Student: The target is a DUF7336 domain-containing protein from Nocardia.

Target sequence: MRYVYVLDHWYELDNGTEIVRTIGLYSTELAAEQAVARMKDLPGFRDRPDSFNIDRYTVGKDHWAEGFFIPEH

Starting minibinder: DEESIDKVLEDLIDLANELLKKYPDSEEAQKIIRKILKTILRKLQEGKDPKELMEILNKMRELLEQGNLEEILEFIEQQ

Predicted structure:
């Protein structure tokens, strides 16, 4: 089974505005997690260390791609 | 055939990361990356020839080298 992992950092302001930054795409979950570890202490990201999100896309299955487009963090 | 799919995915990942590197914090680039990802994965699910997908990715890489996000968006929207 092949996957593509999209790492972003996002959060919602009090007025409902979403702030989203896409950090990178990766072929493994480990690579995405290592990127989180690198970003977590940087200015901006460290203020919201729980706002990282890794979306997983399965090659050939549409319903997962649709479910991962709307970040929850 | 499986090696061709792996190559498509590798090129997709590389293209997207090059876009992010060239246009950091660009909301437009981030939206284009998601559209490219969604389009390529859909075509793989539909059984499209990986060779044709590589041609799509190569064209977008050429457009990226020219520095025109609007052309990339227009191209991928036609796919």

Tutor: All structures and binding changes here are computed, not measured, and reflect how a structure prediction model rates each variant's interface.

Student: What happens with tyrosine in place of Arg34 and asparagine in place of Leu37, in the binder's second helix?

Tutor: The variant ranks far lower than the start. Arg34 had salt bridges to target Asp8 and Asp55, and Leu37 lay against target Val4 and Tyr57. No reliable pose emerges now, perhaps because both a charge and a hydrophobic side chain are gone.

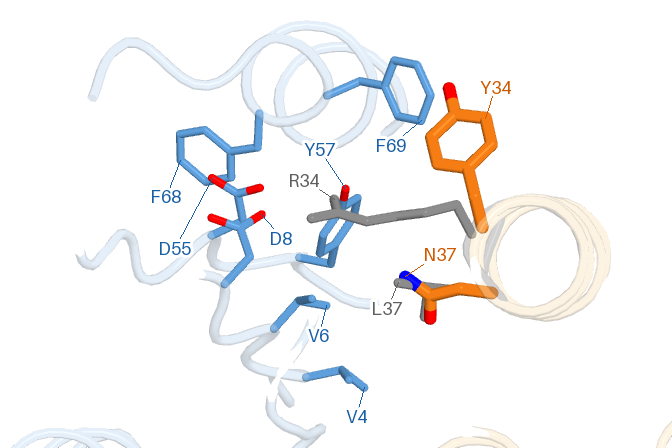
Tyrosine in place of Arg34 and asparagine in place of Leu37, overlaid on the earlier pose, with old side chains gray, new ones orange, and target residues including Val4, Asp8, Asp55 and Tyr57 blue. The close-ups each come from a single predicted structure, whose polar contacts are dashed; a bond that most other predictions lack is treated as absent in the text.

Student: And glutamate in place of Asp6, with serine in place of Gln45?

Tutor: Computed binding is essentially unchanged, so the start stays. In the first helix, position 6 trades its salt bridge with target Arg2 for a hydrogen bond to target Met1's backbone. Ser45 only grazes target Gly60, where glutamine rested.

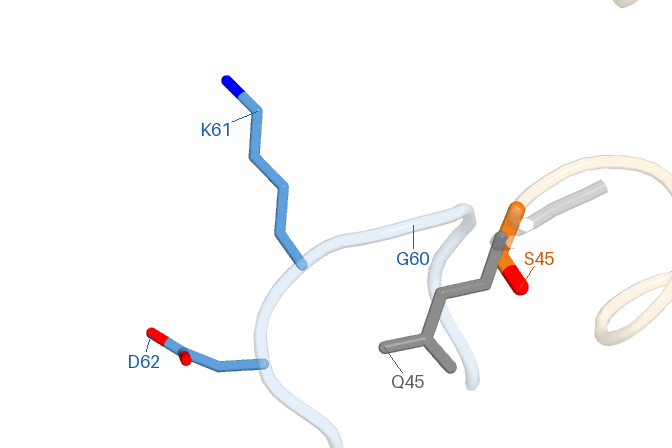
Serine in place of Gln45, near target Gly60, Lys61 and Asp62.

Student: What about glycine in place of Ala16 and methionine in place of Gln30?

Tutor: It ranks about level and is not kept. Gly16 loses most contact with target Leu25. Met30 gives up hydrogen bonds to target Thr22 but lies along target Val20, Arg21 and Thr22, so gains may offset losses.

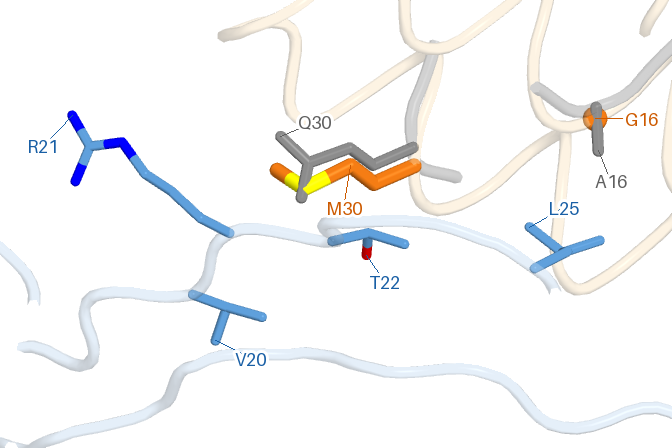
Methionine in place of Gln30 and glycine in place of Ala16, with target Val20, Arg21, Thr22 and Leu25.

Student: Suppose we have glutamate in place of both Lys21 and Pro24?

Tutor: The modelled interaction gets stronger, making this the running best. Neither original residue held a steady target contact, and Glu24, in the loop after the first helix, only brushes target Arg21. The pose shifts, bringing binder Arg34 onto target Val20 and Thr22, and binder Leu41 onto target Val4. Negative charge near that target arginine may help, but neither mutation can be credited alone.

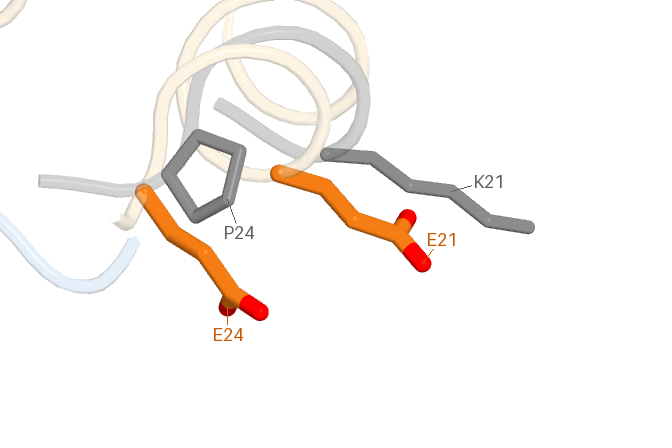
Glutamate in place of binder Pro24 and Lys21.

Student: From there, how about isoleucine in place of Leu37 and lysine in place of Glu71?

Tutor: Computed binding drops sharply. Ile37 actually makes fuller contact with target Leu25, while position 71, in the fourth helix, has no lasting target contact either way. The contacts don't readily explain the drop.

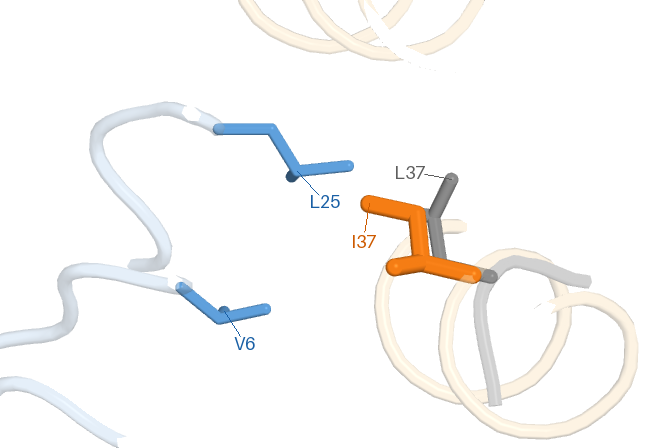
Isoleucine in place of Leu37, beside target Val6 and Leu25.

Student: What comes of tyrosine in place of Leu20 and asparagine in place of Leu44?

Tutor: That ranks far worse, with no dependable pose. Leu20 sat against target Thr22 and Gly24, while Leu44 touched target Val59 and shared a backbone hydrogen bond with target Gly60. Tyrosine may be too bulky, or asparagine too polar.

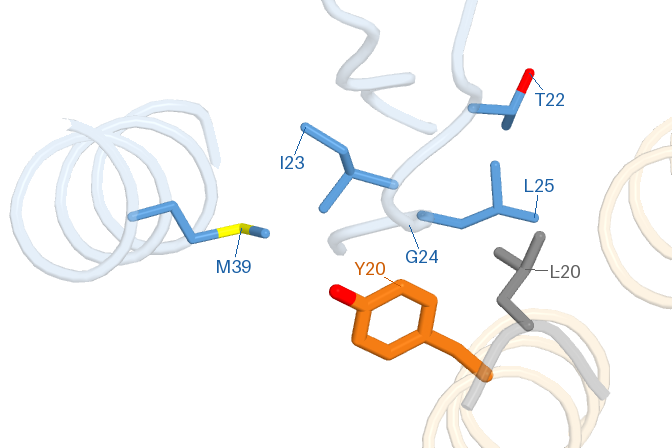
Tyrosine in place of Leu20, near target Thr22, Gly24 and Leu25.

Student: And leucine in place of Ser26, with glutamate in place of Gln45?

Tutor: The modelled interaction weakens. Loop position 26 has no stable target contact before or after. Gln45 leaned on target Tyr57, whereas Glu45 merely skims target Lys61 and His63 in a shifted pose.

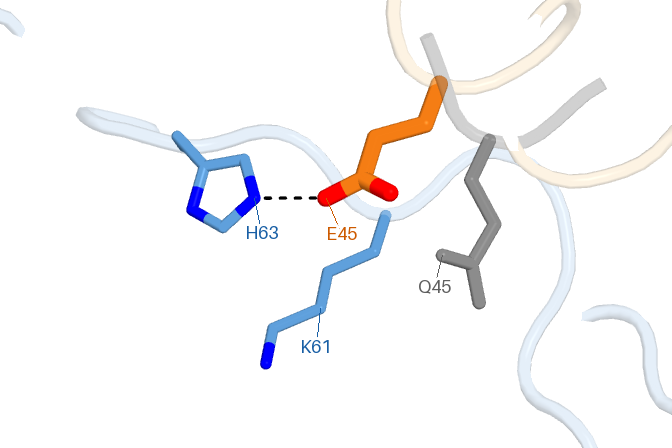
Glutamate in place of Gln45, near target Lys61 and His63, with the old binder overlaid on the new pose.

Student: How does alanine in place of Leu12 fare with lysine in place of Glu24?

Tutor: It ranks lower. Position 12 loses its light contact with target Leu25, position 24 loses its own with target Arg21, and the pose moves. Lysine could be repelled by that arginine, though its effect is not isolated.

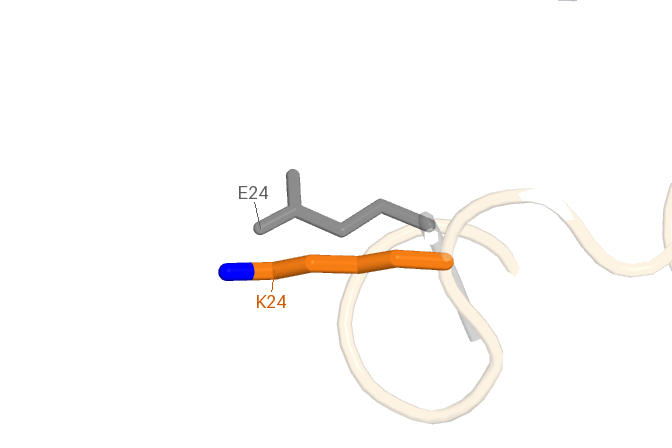
Lysine in place of binder Glu24.

Student: What about glutamate in place of Asp6 and isoleucine in place of Ala16?

Tutor: Computed binding goes down steeply. The salt bridge to target Arg2 disappears, as does binder Leu44's backbone bond to target Gly60. Ile16 still meets target Leu25. Its extra bulk may be the trouble, since Glu6 was tolerated earlier, albeit in a different design.

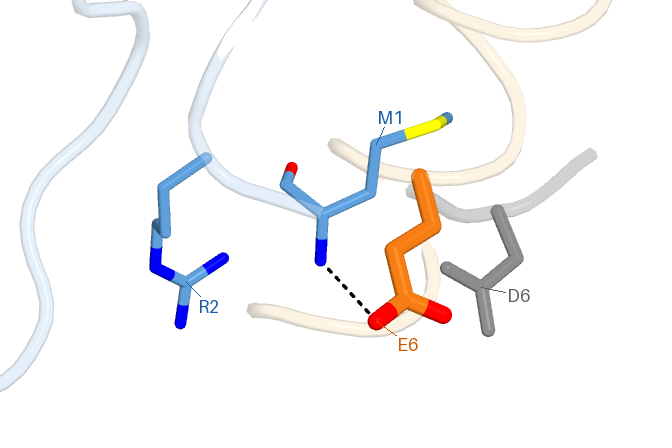
Glutamate in place of Asp6, with target Met1 and Arg2.

Student: And aspartate in place of Glu2, plus asparagine in place of Gln45?

Tutor: This pair ranks much lower. Both side chains shorten, which probably costs reach. Asp2 loses the salt bridge to target Arg2, and Asn45 leaves target Tyr57 to hydrogen-bond with target Gly60's backbone. Binder Leu44 loses its own bond there as the pose shifts.

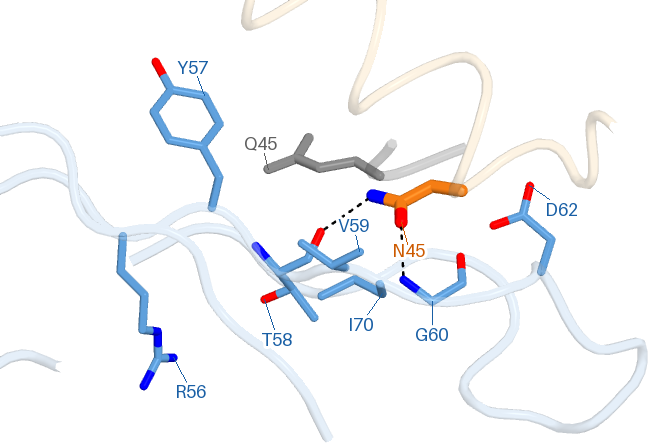
Asparagine in place of Gln45, near target Tyr57, Val59 and Gly60.

Student: What does glutamate in place of Asp6 do alongside phenylalanine in place of Leu20?

Tutor: The modelled interaction gets much weaker. Glu6 keeps the salt bridge to target Arg2, but Phe20 touches target Thr22 and Leu25 rather than Thr22 and Gly24, and the binder repositions. As with tyrosine, a ring may fit poorly over that glycine.

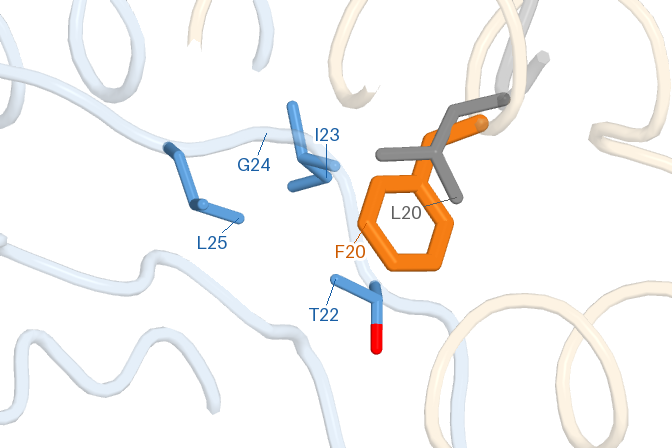
Phenylalanine in place of Leu20, with target Thr22 through Leu25.

Student: And glutamate in place of Asp6 with valine in place of Arg34?

Tutor: It ranks far below the running best. The bridge to target Arg2 survives, but Val34 does not reach target Val20 and Thr22, where arginine's long side chain lay. Valine also suits helices poorly, which may contribute.

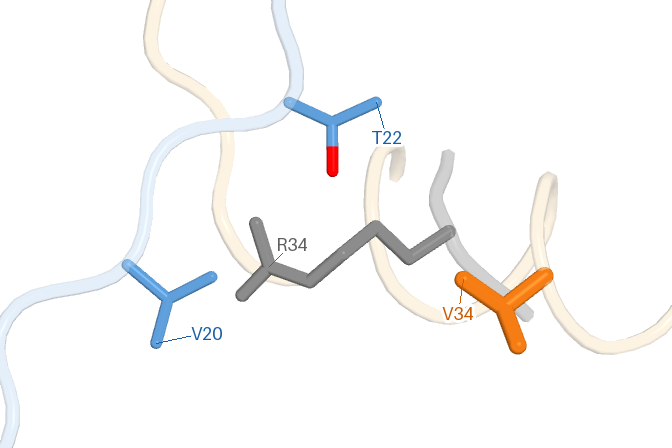
Valine in place of Arg34, with target Val20 and Thr22.

Student: How about lysine in place of Leu12 and serine in place of Gly47?

Tutor: Computed binding falls a long way. Leu12 and the loop residue Gly47 only grazed target Leu25 and Gly60, respectively. Their replacements hold no steady contact, and the pose changes. Such faint contacts hardly explain the loss by themselves.

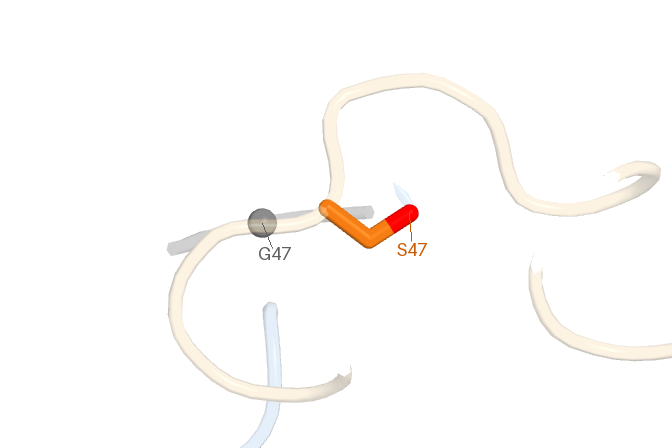
Serine in place of Gly47, with the old binder overlaid on the new pose.

Student: What follows from serine in place of Asp6 and aspartate in place of Glu24?

Tutor: The variant ranks much worse. Ser6 cannot form the salt bridge to target Arg2, and Asp24 no longer brushes target Arg21. In the altered pose, binder Arg34 also leaves target Val20 and Thr22.

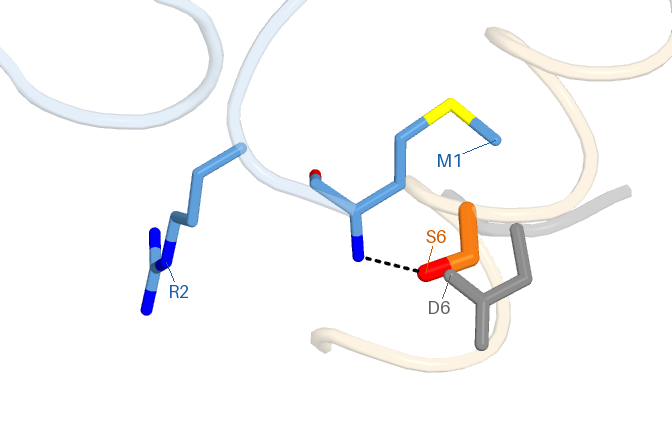
Serine in place of Asp6, with target Met1 and Arg2.

Student: And asparagine in place of Asp6, with valine in place of Leu41?

Tutor: Computed binding goes down. Neutral Asn6 loses the bridge to target Arg2. Leu41 nestled against target Val4 and Tyr57, while the smaller valine scarcely reaches target Thr58 and Val59 as the binder shifts. Either loss could matter.

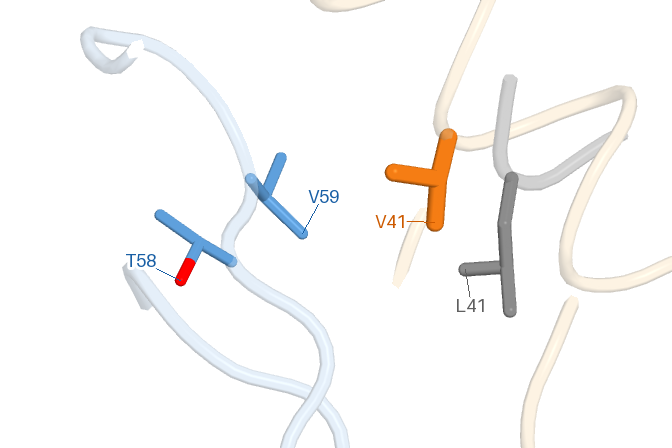
Valine in place of Leu41, near target Thr58 and Val59, with the old binder overlaid on the new pose.

Student: What about phenylalanine in place of Leu41 and isoleucine in place of Leu44?

Tutor: The modelled interaction weakens greatly. Phe41 keeps leucine's contacts and adds target Val59 and Trp64, but Ile44 lacks the backbone bond to target Gly60, and binder Arg34 and Gln45 lose their packing. Reshaping this patch may unseat the helix.

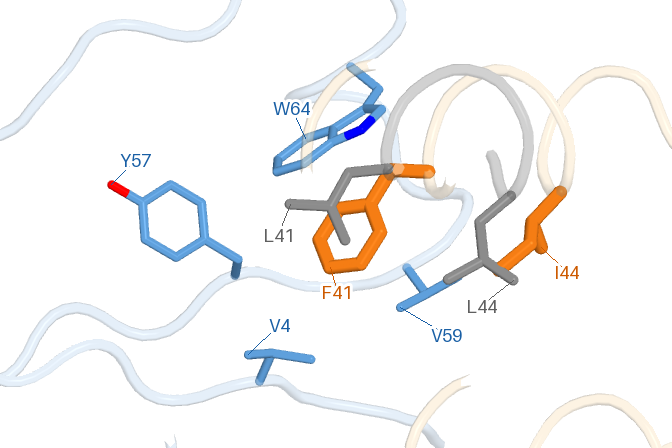
Phenylalanine in place of Leu41 and isoleucine in place of Leu44, near target Val4, Tyr57, Val59 and Trp64, with the old binder overlaid on the new pose.

Student: And asparagine in place of Asp14, with glycine in place of Ala29?

Tutor: This ranks higher and becomes the running best. Neither helical position touches the target steadily, before or after. Elsewhere, binder Ile5 gains contact with target Val59 and Trp64, and binder Leu37 settles onto target Leu25, so the benefit is presumably indirect.

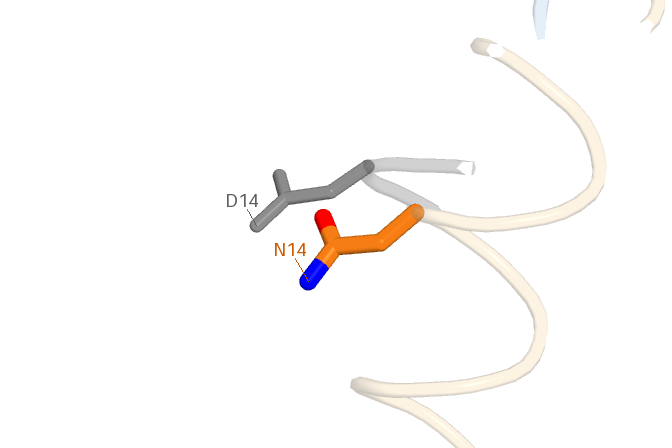
Asparagine in place of binder Asp14.

Student: Which design is best overall?

Tutor: That one, with glutamate in place of Lys21 and Pro24, asparagine in place of Asp14 and glycine in place of Ala29. It ranks far above the start, and its interface is confidently predicted.

Its sequence: DEESIDKVLEDLINLANELLEKYEDSEEGQKIIRKILKTILRKLQEGKDPKELMEILNKMRELLEQGNLEEILEFIEQQ

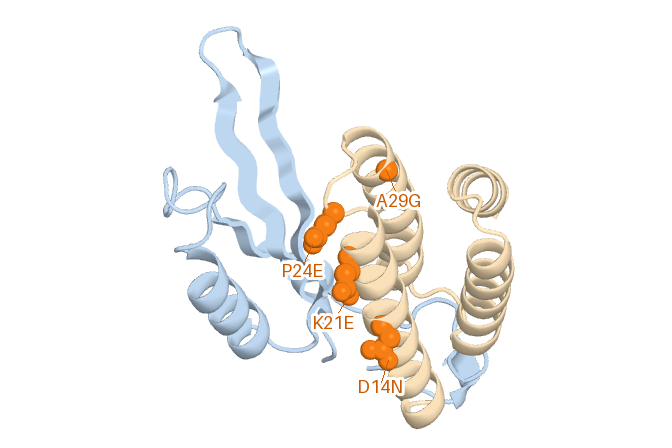
The final complex, with the target pale blue, the binder pale orange and side chains that differ from the start as orange spheres.

Student: What does this target want from a binder?

Tutor: The predictions favor aliphatic side chains against its strands and nearby loops: binder Ile13, Ala16 and Leu37 on target Leu25, binder Leu20 over target Thr22 and Gly24, binder Leu41 on target Val4 and Tyr57, and binder Ile5, Leu9 and Leu44 around target Val59.

Among polar residues, they favor acidic Glu2 and Asp6 facing target Arg2, and long side chains at binder positions 34 and 45, reaching target Val20 and Tyr57. Binder Asn17, Glu24, Gln30 and Leu44 add hydrogen bonds, those of Glu24 and Leu44 through their backbones.

They disfavor variants with rings at binder positions 20 or 41, beta-branched residues at 16, 34, 37, 41 or 44, or asparagine replacing interface leucines, although paired mutations leave individual blame uncertain. Overall, they favor keeping the main contact residues and adjusting positions outside that core.